A protein surface that mixes hydrophobic side chains with charged and polar ones poses a double problem: an antibody has to cover the greasy patches without leaving buried polar groups short of partners. The site here is of that kind, formed by helices and loops of an Eggerthellaceae response regulator transcription factor, possibly a single domain of it.

All structures and binding outcomes here are computed predictions, not experimental measurements.

Target sequence: MSAWKNLSLRRAEPPTQGGQSLETFIDQNLVAYGAARQLSKREAEVLRLVLLGKDNQNIATAMHLAPSTVKVHMHHILQKAERSNRKELIQDFWEFS

Starting antibody Fv, heavy and light chains: VH: QVQLVQSGAEVKKPGSSVKVSCKASGGFIRFLAVSWVRQAPGQGLEWMGWIRPFLGTRNYAQKFQGRVIITADESSNTAYMELNSLKSEDTAVYYCAKLRLYFGGRRSKRDVPVMKIWGQGTMVTVSS VL: DIVLTQTPLSLPVSLGDQASISCRSSQSLVDSDGNNFLHWYLQKPGQSPKLLIYKASDRESGVPDRFSGSGSGTDFTLKISRVEAEDLGVYFCSQSYDETPFTFGAGTKLELK

Numbering is sequential along each chain. The starting contacts all come from the heavy chain. Its CDR-H1 lies against the target's P15 to Q17 loop and hydrophobic residues such as F25 and W94. CDR-H2 meets the helix running from target K87 to E95, while CDR-H3 reaches that helix's end and target A36 to Q38. Each variant is built on the reference, the best design so far, and compared with it.

The first variant combines F to I at heavy-chain position 31 with L to M at position 101, and it ranks far lower. In the reference, heavy-chain F31 rests against target I90 and W94 and hydrogen-bonds through its backbone to Q91. Heavy-chain L101 lies against target E95, with a hydrogen bond between their backbones. The variant yields no reliable pose. Both edits preserve hydrophobicity while changing shape, but their effects cannot be separated, and neither is kept.

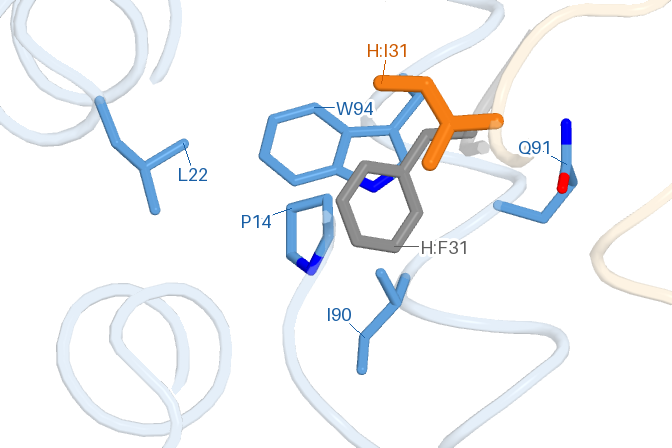
F to I at heavy-chain position 31 near target I90, Q91 and W94, with the old side chain gray, the new one orange and target residues blue. Here and below, any dashes link polar atoms that lie close in one sampled model; the description keeps to bonds found in a majority of the models.

Changing L to F at heavy-chain position 55 is strongly disfavored by the calculation. This CDR-H2 leucine sits against target K87 and Q91, whose side chains offer stretches of hydrocarbon beneath polar tips. The model cannot place the variant with confidence. A rigid ring may be too bulky for that space, and leucine stays.

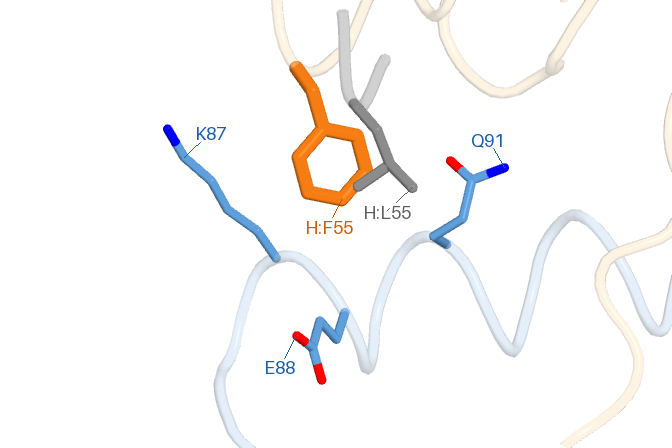
L to F at heavy-chain position 55, with target K87, E88 and Q91.

With K to R at heavy-chain position 109, the ranking is essentially unchanged. Either side chain only grazes target E82, so exchanging one positive group for another probably matters little. Elsewhere, heavy-chain L55 gains contact with target E88, while framework A24 loses its hydrogen bond to target Q17 and framework N77 its packing there. The edit is not adopted.

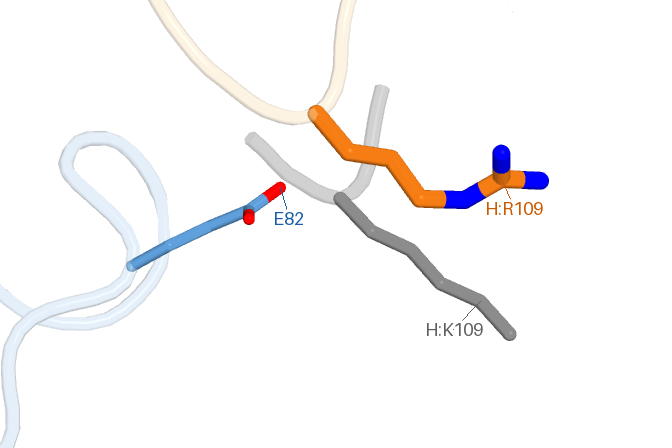
K to R at heavy-chain position 109, with target E82.

L to Y at heavy-chain position 101 makes the antibody less likely to bind, by the model, and no dependable pose emerges. Tyrosine could in principle form leucine's backbone bond to target E95, but its larger ring may keep CDR-H3 from approaching closely enough. The reference keeps leucine.

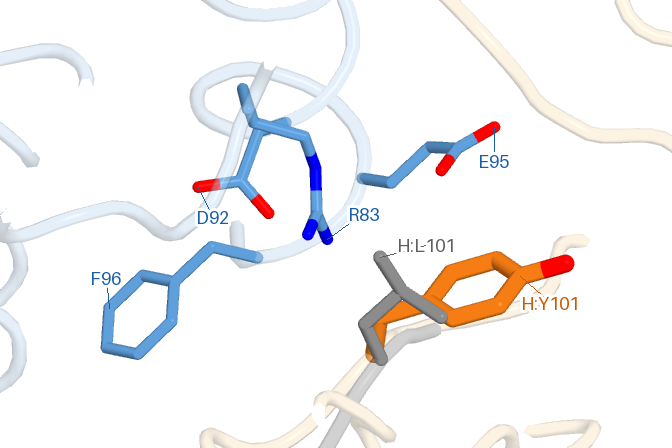
L to Y at heavy-chain position 101, with target R83, D92, E95 and F96.

Next, F to N at heavy-chain position 28 is predicted to diminish binding. This CDR-H1 phenylalanine nestles among target P15, T16, Q17, L22 and F25, bridging the loop and a helix. The variant's placement is uncertain, but a small polar amide seems a poor cover for that partly hydrophobic surface. The edit is dropped.

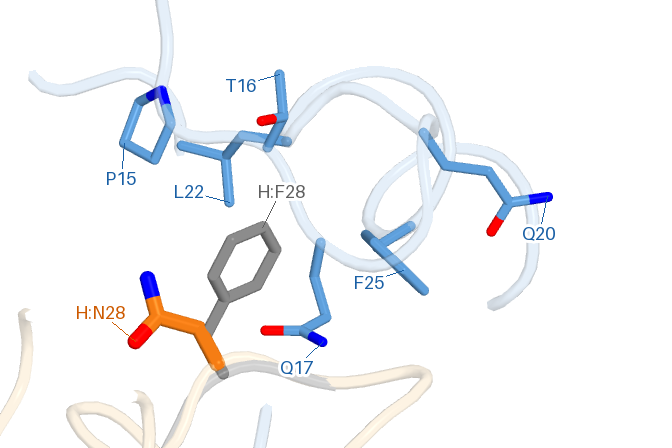
F to N at heavy-chain position 28, overlaid on the earlier design's pose, with target P15, T16, Q17, L22 and F25.

When the edit is F to H at heavy-chain position 54, the calculation heavily disfavors it. Phenylalanine here leans on target K87 and I90, and its backbone hydrogen-bonds to K87. Histidine gives no trustworthy pose and is set aside. Although still aromatic, it is smaller and more polar, which plausibly suits isoleucine and the lysine's hydrocarbon stem less well.

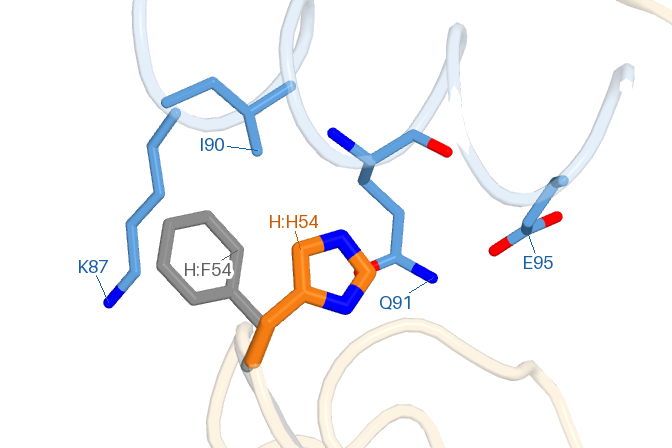
F to H at heavy-chain position 54, overlaid on the earlier design's pose, with target K87, I90, Q91 and E95.

F to L at heavy-chain position 28 ranks lower than the reference and is discarded. Leucine retains hydrophobic character, yet the model finds no convincing arrangement. Taken with asparagine, this suggests that spanning the target from P15 to F25 takes a broad side chain as well as a greasy one.

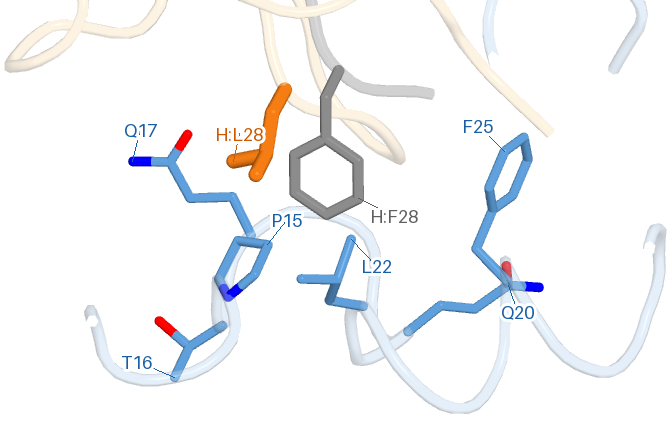
F to L at heavy-chain position 28, with target P15, T16, Q17, L22 and F25.

A variant with F to I at heavy-chain position 54 is predicted to destabilize the complex severely. Its pose is unresolved, and phenylalanine remains. Histidine offers a ring and isoleucine offers hydrophobicity, so the surface formed by target K87 and I90 appears to need both in one side chain.

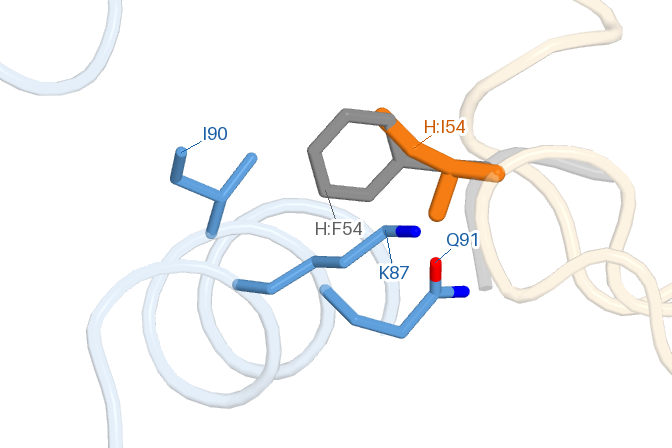
F to I at heavy-chain position 54, overlaid on the earlier design's pose, with target K87, I90 and Q91.

Together, F to M at heavy-chain position 31 and R to Y at position 100 make binding much less likely, by the model. The first removes the ring beside target I90 and W94. The second removes a positive side chain that hydrogen-bonds to the backbone of target F96. Either loss could matter, and without a reliable pose or separate variants the cause stays open. Both edits are left behind.

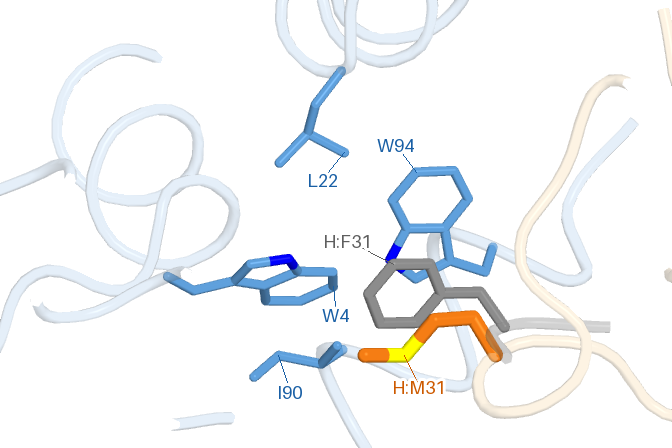
F to M at heavy-chain position 31, with target W4, L22, I90 and W94.

F to W at heavy-chain position 28 is predicted to boost binding. Tryptophan keeps the contacts with target Q17, L22 and F25 and reaches S21 and W94. In this pose it gives up P15 and T16, and framework N77 no longer packs against target Q17. The wider ring system probably fills the space between the helices more fully, consistent with the lower ranks of asparagine and leucine. This variant becomes the reference.

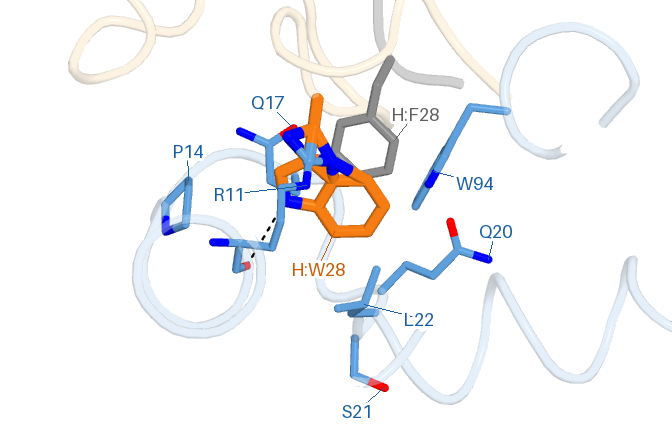
F to W at heavy-chain position 28, with target Q17, S21, L22 and W94 among the residues drawn.

Pairing L to M at heavy-chain position 55 with R to Y at position 106 is favored by the calculation. Methionine retains target K87 and Q91 and adds E88, perhaps because a flexible chain can follow the helix where a phenyl ring cannot. At position 106, a backbone hydrogen bond to target Q38 gives way to tyrosine packing against that residue. Heavy-chain F103 also gains target F96, while heavy-chain R52 loses its packing on target E95. The gain cannot be assigned to either edit alone, and both are carried forward.

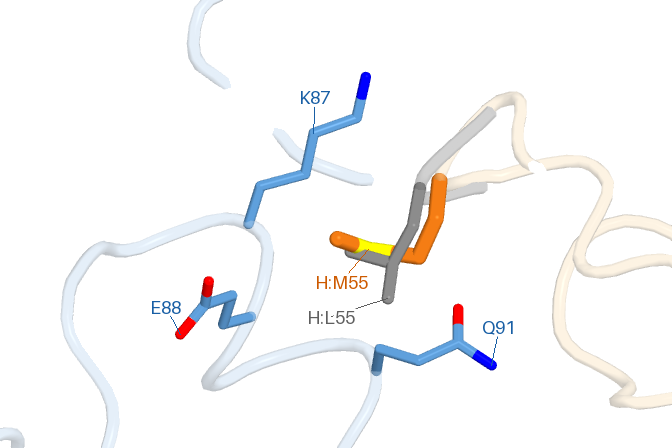
L to M at heavy-chain position 55, with target K87, E88 and Q91.

The combination of W to F at heavy-chain position 28 and F to Y at position 31 ranks far lower. As modelled in the current reference, tryptophan covers target P15 to Q17, S21, L22, F25 and W94, and reverting it forfeits S21 and W94. At position 31, tyrosine keeps target W94 and trades L9 for I90, but the backbone bond to Q91 disappears. Heavy-chain K98 gains a hydrogen bond to the backbone of target S97. The reversion probably explains part of the drop, though tyrosine's share is unknown. The reference stands.

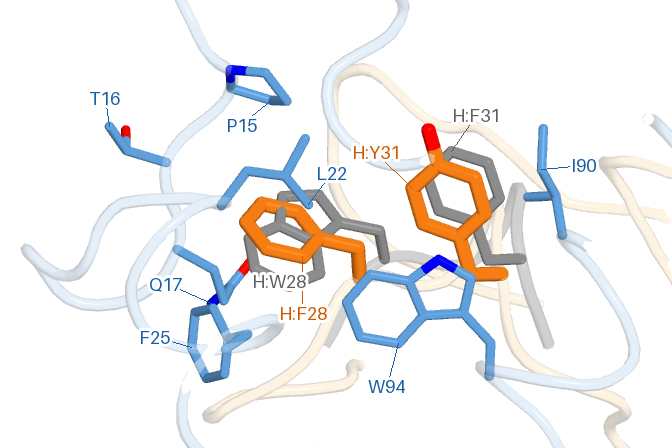
W to F at heavy-chain position 28 and F to Y at position 31, with target P15, Q17, L22, F25, I90 and W94.

G to R at heavy-chain position 27 is predicted to stabilize the complex. Glycine makes only glancing contact with target Q17, whereas arginine lies against target F25. No salt bridge appears, so the benefit may come from laying a long side chain over an aromatic surface. The edit joins the reference.

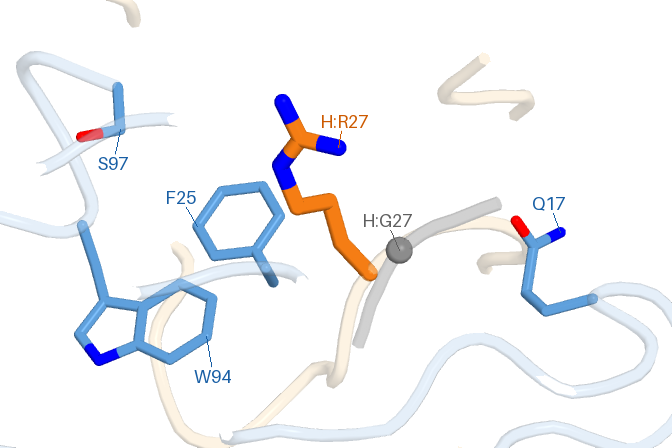
G to R at heavy-chain position 27, with target Q17, F25, W94 and S97.

With R to K at heavy-chain position 100, the design ranks higher. Arginine in the current reference merely brushes target E95 and F96, while lysine hydrogen-bonds to the F96 backbone. Heavy-chain R27 gains contact with target W94, and heavy-chain L101 with target F96. The compact ammonium tip may fit the helix end more easily while preserving the charge. Lysine is retained.

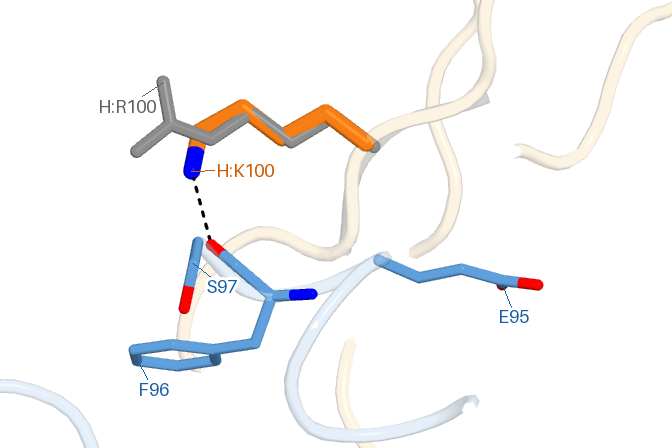
R to K at heavy-chain position 100, with target E95, F96 and S97.

M to S at heavy-chain position 55 is predicted to diminish binding sharply. Methionine stretches across target K87, E88 and Q91, and the serine variant has no well-defined pose. Serine is probably too short and polar to replace that packing. With phenylalanine also disfavored, the position seems to suit a medium-sized, flexible hydrophobic chain, so methionine stays.

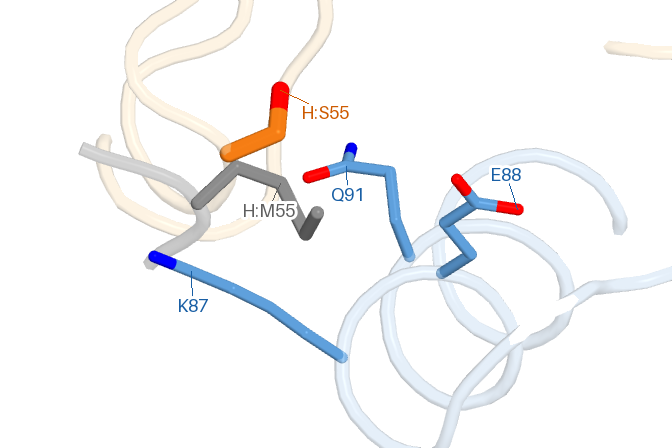
M to S at heavy-chain position 55, with target K87, E88 and Q91.

The best design overall carries heavy-chain R27, W28, M55, K100 and Y106, with the light chain unchanged. It ranks far above the starting antibody, and its interface is predicted with confidence.

Final sequences: VH: QVQLVQSGAEVKKPGSSVKVSCKASGRWIRFLAVSWVRQAPGQGLEWMGWIRPFMGTRNYAQKFQGRVIITADESSNTAYMELNSLKSEDTAVYYCAKLKLYFGGYRSKRDVPVMKIWGQGTMVTVSS VL: DIVLTQTPLSLPVSLGDQASISCRSSQSLVDSDGNNFLHWYLQKPGQSPKLLIYKASDRESGVPDRFSGSGSGTDFTLKISRVEAEDLGVYFCSQSYDETPFTFGAGTKLELK

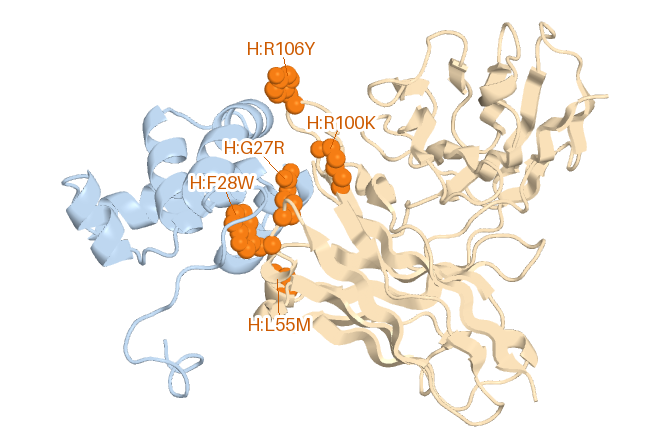
The final complex, with the target pale blue, the antibody pale orange and side chains that differ from the start as orange spheres.

For this target, the predictions favor an interface built around heavy-chain aromatics. Position 28 prefers tryptophan, which in the final model spans target P14 to Q17, S21, L22, F25 and W94 and hydrogen-bonds to the P15 backbone. Arginine at position 27 adds packing on target W94. Position 54 favors phenylalanine against target K87 and I90. Phenylalanine is also the safest choice at position 31, although it is only ever replaced alongside another edit.

Around these rings, the calculations favor flexible hydrophobic side chains: methionine or leucine at position 55, and leucine at position 101 against target E95 and F96. Lysine at position 100 supplies a hydrogen bond at the helix end, and tyrosine at position 106, favored jointly with methionine 55, covers target A36 and Q38. Salt bridges from heavy-chain R52 to target E95 and from heavy-chain D111 to target R37 persist, but their importance is untested. The predictions argue against shrinking the side chains at positions 28 and 54, placing phenylalanine or serine at 55, or putting tyrosine at 101.